Q: The target is the flagellar protein FliJ from Thermodesulfobacteriales: MKRPPRILKTLLSIRELREERARERLGLALSALKNATRDLEQISELQESLFSELSGRELSGKDLFLYGQGLEATFYERRRAEEKCQARKEEVENLRKELEKAHREKRVVERLYERLRRKYRHEEERNFFKEMDDLALMRGGRS

The starting antibody Fv, numbered sequentially along each chain, is: VH: QVQLQQSGTELKKPGASVKISCKATGYTFTKYDMEWIKQRPGHGLEWIGEIDPKNGDINYNENFKGKATFTANTSSNTVYMQLSSLTSEDSAVYYCARLDGILLASYWGQGTLVTVSA VL: DIVMTQSQKFMSTSVGDRVSVTCKASQNVFNRFAWYQEKPGQSPKTLIYSATNRASGVPDRFTGSASGTDFTLTITNVQSEDLAEYFCQQVYDYPSTFGGGTKLEIK

The predicted pose of the binder on its target:
Amino acid sequence: MKRPPRILKTLLSIRELREERARERLGLALSALKNATRDLEQISELQESLFSELSGRELSGKDLFLYGQGLEATFYERRRAEEKCQARKEEVENLRKELEKAHREKRVVERLYERLRRKYRHEEERNFFKEMDDLALMRGGRS
Amino acid sequence: QVQLQQSGTELKKPGASVKISCKATGYTFTKYDMEWIKQRPGHGLEWIGEIDPKNGDINYNENFKGKATFTANTSSNTVYMQLSSLTSEDSAVYYCARLDGILLASYWGQGTLVTVSA
Amino acid sequence: DIVMTQSQKFMSTSVGDRVSVTCKASQNVFNRFAWYQEKPGQSPKTLIYSATNRASGVPDRFTGSASGTDFTLTITNVQSEDLAEYFCQQVYDYPSTFGGGTKLEIK
């Protein structure tokens, strides 16, 4: 049985590198999603505070107009933050699928390499024990 | 910075054994194979074999089976080569070299001189 | 085993010259091939990997080329520091094998 081809070991190394790069890209996308989620939470808390201020107080027409403009701006900022979160979620899902594909492609080569290596080791062990049996026969045959 | 630091010069008598070390620093030890190469004066370079420190997979040159034995210690980032039953034919400089399995670029240690004499 | 043949053991040249070191493989090794430089008192250093790619820090006056099983290391504008022995290696199949080396001397 021949050793596994050296080119197969090289292919495995390439597939391992591709999987590692896909994992790194996913990690960066997950961090971006975490940051976008934090930003959305912050603007949502601001908006809730402004609603509480407007609901809990008697305000003049001038004050009500001013707070109304401020609140309107928070709706705009929140919508922008929500869109950013959704884009980050889609990117994460796409990169998760890419990592899964890279893993599967690596596993195909890895299983072939392991199978060929296991067959080679089995032959080496059998040849070793046959050699030991032959040596024992030679010594016992003359004793 | 990648460094392969080999153990020092060895003076041995015929029939003895020697164990040469190669300590790796500056890179992820388990990502690269380690080769061993013999250089005799006037005889060029001879590949002894390689070890994959990730899984312990070893490929020996048939000419060195029974002569050379490779081991690796991943906790110390060190590979070892033991040469048994030394003869004058084993007097040489021995190199470890890190091999990139994709680029096929090697980085060589400084070498270890082994001298076998009565 | 794959035999790597460097037909010239010694070459002599002058600073500023162009020289070519050759290496022939006994069978196709594709681009699984490297050139090394060994300067006096130093360990071997990779010049060329994958047959044609310069290693990091190697001057562009060193060029690797390949045609079938014939590999060539070309040094243009030779410098006094290029005094060395040059080895080829195939890493295509087990056992990996080296050429016999070419010593480059500078007049």

How does it sit?

A: Against a mostly helical surface. Heavy D33 and D52 form salt bridges with target K9, heavy E50 with R6, heavy K54 with E16 and heavy D57 with R117. Heavy I102 and light Y94 add packing. Residues without a chain label are the target's. All structures and binding effects here are computed, not measured.

Q: In what direction, if any, would heavy D57S with light Y94V move predicted binding?

A: Downward. In the parent sequence, the best design so far, heavy D57 bonds to Y113 and R117, while light Y94 rests against R3 and R6. The smaller replacements may cover too little surface, but the variant cannot be placed reliably.

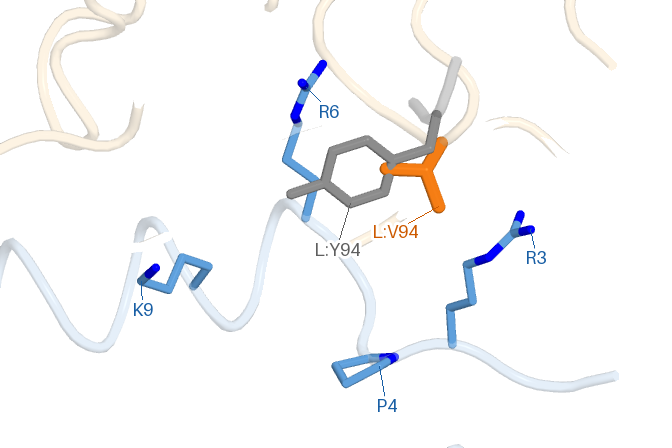
Light Y94V near R3, P4, R6 and K9, with the old side chain gray, the new orange and target residues blue. Throughout, dashed lines are the polar contacts of just the one model drawn; the text goes by what most predictions agree on, which may be fewer bonds.

Q: Is heavy D52T with heavy I58E worth pursuing?

A: Not for binding, which is predicted to stay about level. Threonine trades the K9 salt bridge for a hydrogen bond, and heavy 58, previously without a steady partner, grazes R121. New bridges from heavy E50 to K9 and heavy D57 to R121 may compensate. Neither replacement is kept.

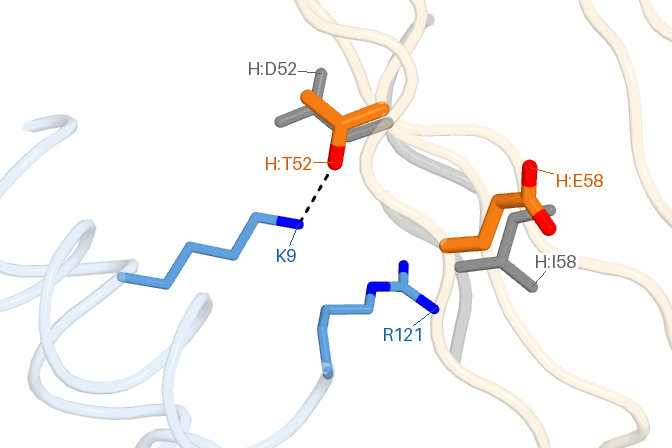
Heavy D52T and I58E with target K9 and R121.

Q: In which direction does heavy D57Y push modelled binding?

A: Upward. Aspartate's hydrogen bond and salt bridge give way to a ring lying against Y113 and R117. An aromatic face probably suits these flat side chains better than a small charge does. Heavy D57Y joins the parent sequence.

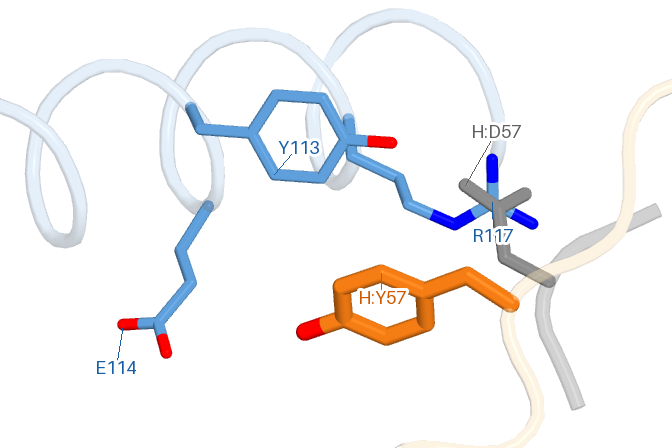
Heavy D57Y beside target Y113, E114 and R117.

Q: What does heavy K54Y do to predicted affinity?

A: Lowers it sharply. Lysine pairs with E16, and neutral tyrosine cannot supply that attraction. Lost charge is a plausible cause, though the variant's position is uncertain.

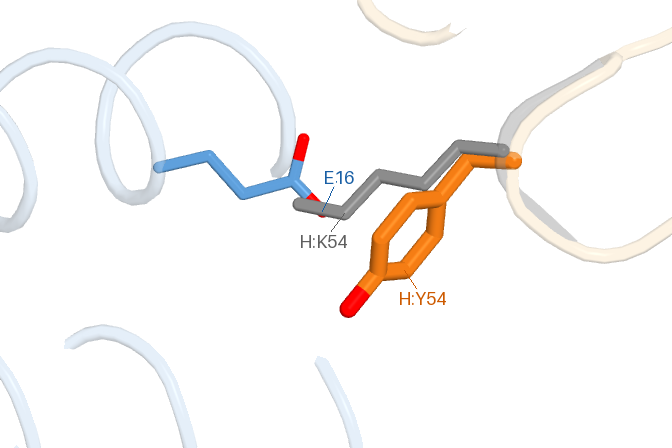
Heavy K54Y overlaid on the parent's pose, near target E16.

Q: Claim: a variant with heavy K54Y and light Y94Q binds about as well as the parent sequence. True or false?

A: False; it is predicted to bind far worse. It gives up both the charge facing E16 and the ring against R3 and R6, and no dependable arrangement emerges. Heavy K54Y is damaging alone, so glutamine's effect is unclear.

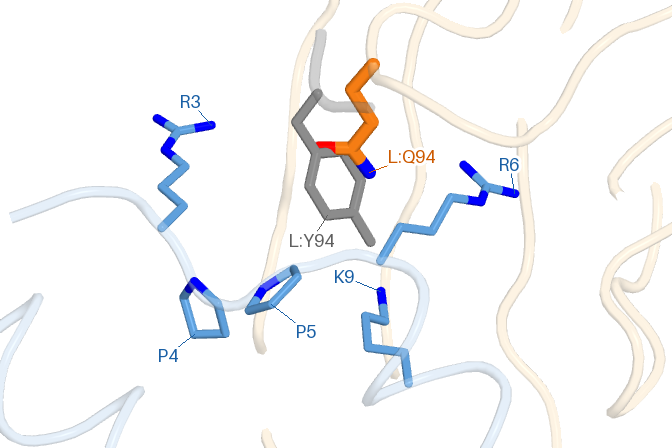
Light Y94Q among target R3, P4, P5, R6 and K9.

Q: Is heavy D52S with heavy I102V likely to gain or lose affinity?

A: Neither; affinity is expected to hold. Serine hydrogen-bonds to K9 while heavy E50 takes over the salt bridge. Valine still meets S13 and I14 but no longer L17, and heavy G101 loses its backbone bond to T10. The parent sequence stays.

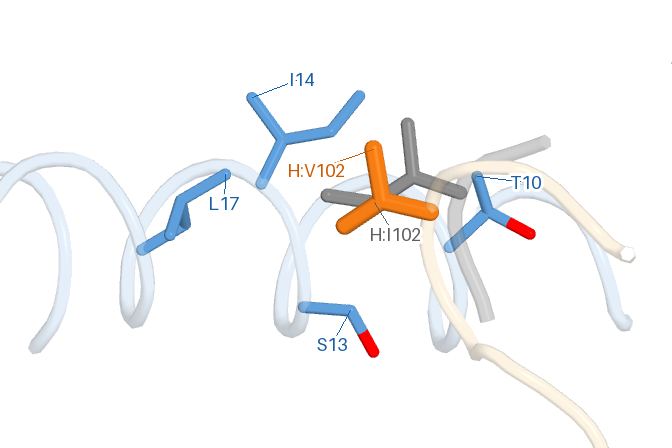
Heavy I102V alongside target T10, S13, I14 and L17.

Q: Which way, if any, would heavy E50L with heavy N59L move binding?

A: Steeply downward in the prediction, leaving no trustworthy placement. Heavy E50 pairs with R6, whereas heavy N59 only skims R3, Y113 and R117. Putting leucine where an acid meets arginine may be the cost, but the replacements are not separated.

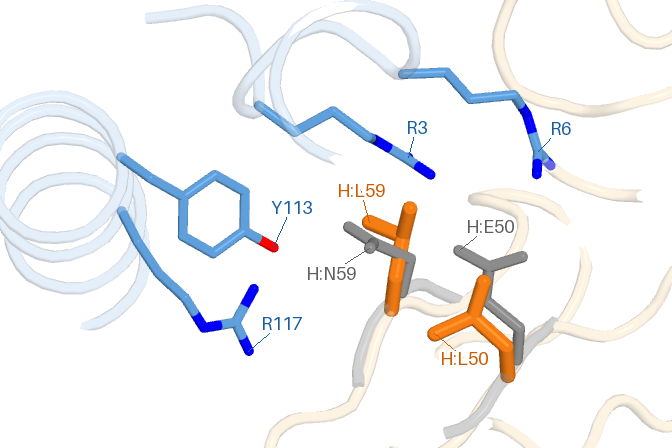
Heavy E50L and N59L overlaid on the parent's pose, with target R3, R6, Y113 and R117.

Q: Is heavy D33S with heavy G101Y worth pursuing?

A: Yes, it is predicted to bind better. Serine surrenders a salt bridge to K9. Tyrosine retains glycine's backbone bond to T10, lies against R6 and K9, and hydrogen-bonds to R6, which also gains a bridge from heavy E35. The added contacts plausibly outweigh the loss. Both replacements enter the parent sequence.

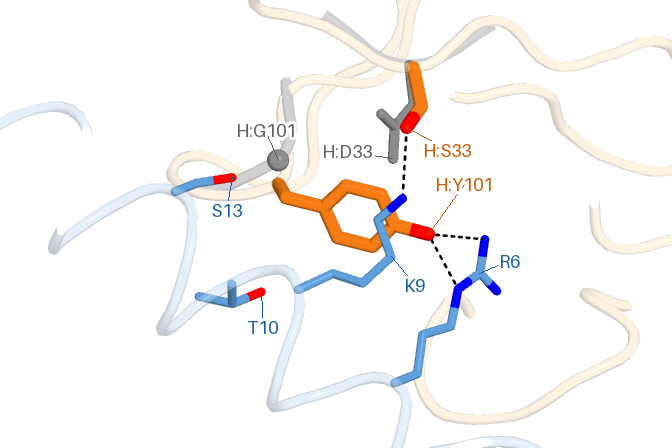
Heavy G101Y and D33S with target R6, K9, T10 and S13.

Q: In which direction does heavy N59R push predicted binding?

A: Far downward. In this parent, asparagine touches and hydrogen-bonds to R3. Arginine may be repelled by R3 and nearby R117, although there is no reliable structure to confirm it.

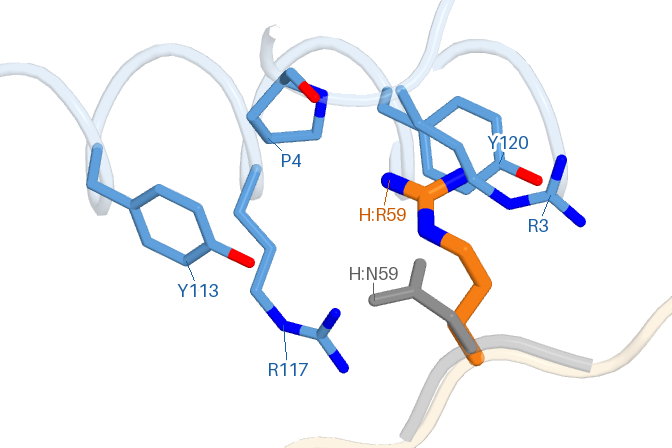
Heavy N59R overlaid on the parent's pose, among target R3, P4, Y113, R117 and Y120.

Q: What do heavy Y101T and light D93E do to computed affinity?

A: They lower it. Threonine keeps the T10 backbone bond and adds a hydrogen bond to S13, but lacks tyrosine's contacts with R6 and K9. Light S96 also lets go of R6. Light 93 merely brushes R6 either way, so the missing ring seems the likelier cause.

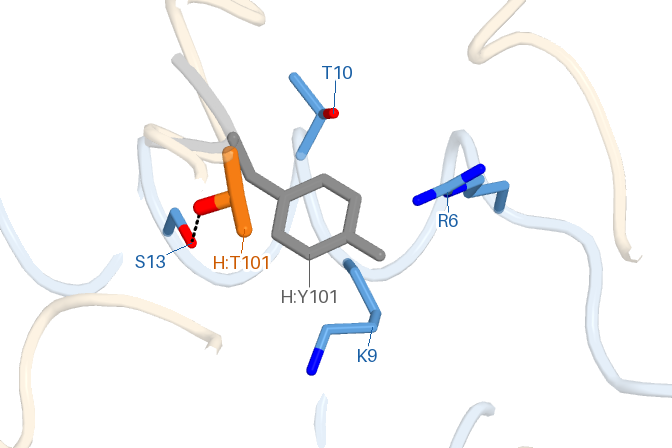
Heavy Y101T near target R6, K9, T10 and S13.

Q: Claim: heavy L99Y with light V91I leaves binding about equal. True or false?

A: False; predicted binding is much worse. Both positions scarcely reach R6 before or after, yet heavy Y101 loses its hold on R6 and light R32 its bond to T10. Extra bulk may disturb these neighbors.

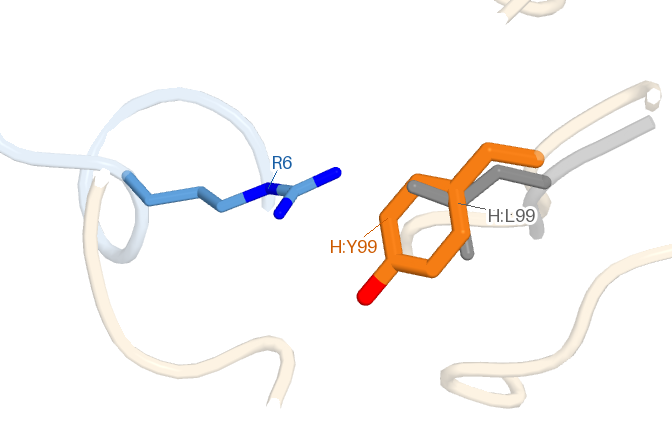
Heavy L99Y beside target R6.

Q: Assess whether heavy Y57P with light Y92N gains or loses affinity.

A: It is expected to lose a great deal, and its placement is unresolved. Proline removes the ring against Y113 and R117 and may distort the loop. Light Y92 has only glancing contact with R6, but its replacement could also contribute.

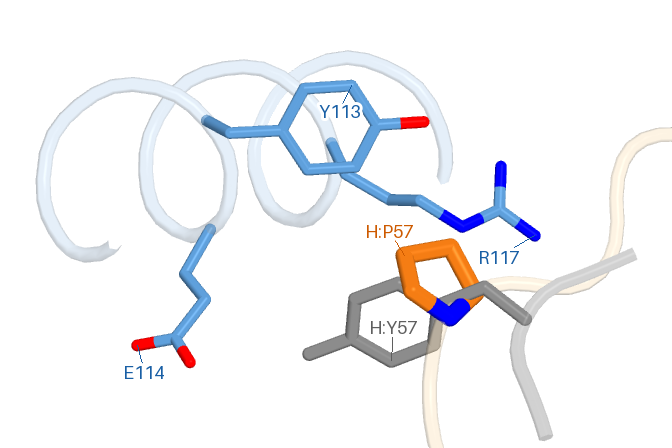
Heavy Y57P with target Y113, E114 and R117.

Q: In what direction, if any, would heavy E50D with light D93N move modelled binding?

A: Downward. Aspartate keeps glutamate's charge but loses the R6 salt bridge, and heavy Y101 also disengages from R6. Light 93 stays marginal. This suggests the acid needs its full reach.

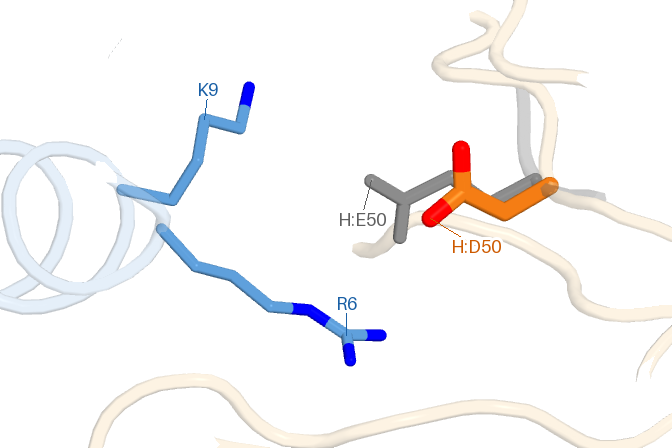
Heavy E50D near target R6 and K9.

Q: Is heavy K31T worth pursuing?

A: No, it is predicted to bind far worse. Lysine forms a salt bridge with E20, which short, neutral threonine cannot reproduce. That may explain the drop, though the variant has no well-defined pose.

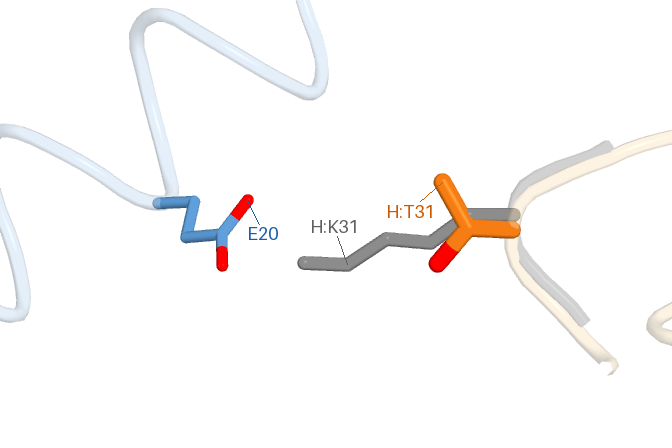
Heavy K31T overlaid on the parent's pose, beside target E20.

Q: Which way do heavy S33D and N59W push predicted binding?

A: Upward. Aspartate restores the salt bridge to K9. Where asparagine engages just R3, tryptophan spreads across R3, P4, R117 and Y120 and hydrogen-bonds to Y113. Its broad ring seems to suit this patch, but either replacement may drive the gain. Both are kept.

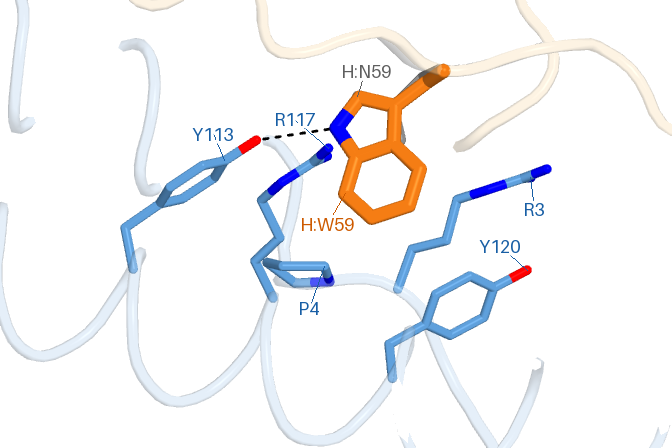
Heavy N59W among target R3, P4, Y113, R117 and Y120.

Q: What do heavy K54N and Y101Q do to expected affinity?

A: They reduce it. Asparagine removes a positive charge close to K106 but forfeits the E16 bridge. Glutamine preserves the K9 and T10 contacts while losing R6, as do light D93 and S96. Both replacements plausibly contribute.

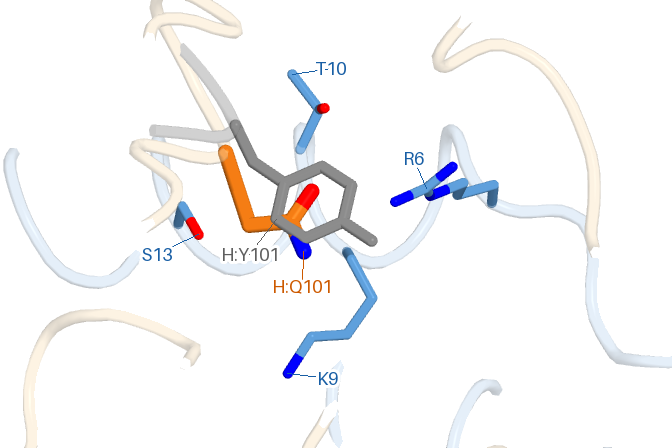
Heavy Y101Q with target R6, K9, T10 and S13.

Q: Claim: with heavy L99Y alone, the variant and parent sequence bind about equally. True or false?

A: False; the variant is predicted to bind far worse and cannot be positioned with confidence. Leucine's faint contact with R6 does not explain this; tyrosine may crowd the antibody's own loops.

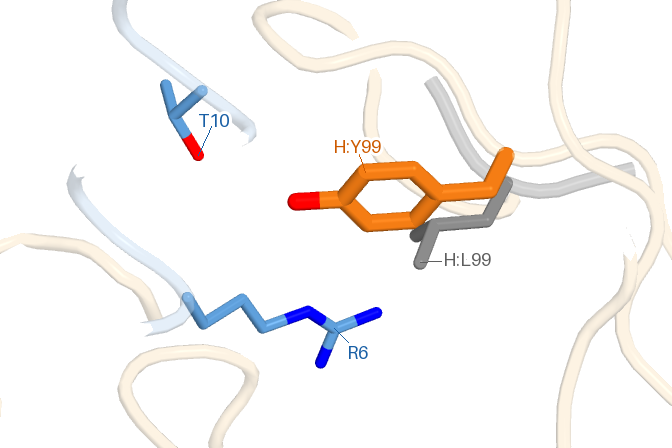
Heavy L99Y near target R6 and T10.

Q: Which design comes out best overall?

A: The one carrying heavy D57Y, N59W and G101Y, with heavy D33 restored. It is predicted to bind far better than the start, with moderate confidence in its interface: VH: QVQLQQSGTELKKPGASVKISCKATGYTFTKYDMEWIKQRPGHGLEWIGEIDPKNGYIWYNENFKGKATFTANTSSNTVYMQLSSLTSEDSAVYYCARLDYILLASYWGQGTLVTVSA VL: DIVMTQSQKFMSTSVGDRVSVTCKASQNVFNRFAWYQEKPGQSPKTLIYSATNRASGVPDRFTGSASGTDFTLTITNVQSEDLAEYFCQQVYDYPSTFGGGTKLEIK

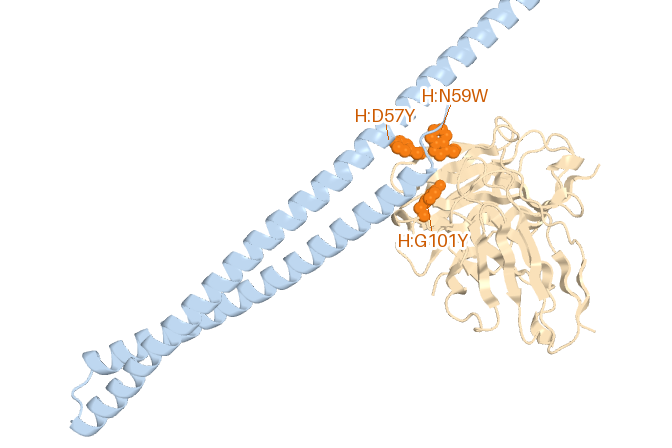
The final complex, with the target pale blue, the binder pale orange and side chains that differ from the start as orange spheres.

Q: What does this target want from a binder?

A: The predictions favor aromatic rings amid matched charges: tyrosine at heavy 57 against Y113 and R117, tryptophan at heavy 59 spanning R3 and Y120, and tyrosine at heavy 101 along R6 and K9. Only the first gain is isolated. They also favor keeping glutamate at heavy 50 for R6, lysines at heavy 31 and 54 for E20 and E16, an acid near K9, and probably light Y94. Heavy 52 appears to tolerate small polar residues, and heavy 102 valine. They disfavor removing those lysines, arginine at heavy 59, tyrosine at heavy 99 and, judging from paired replacements, proline at heavy 57 or a shorter or uncharged side chain at heavy 50.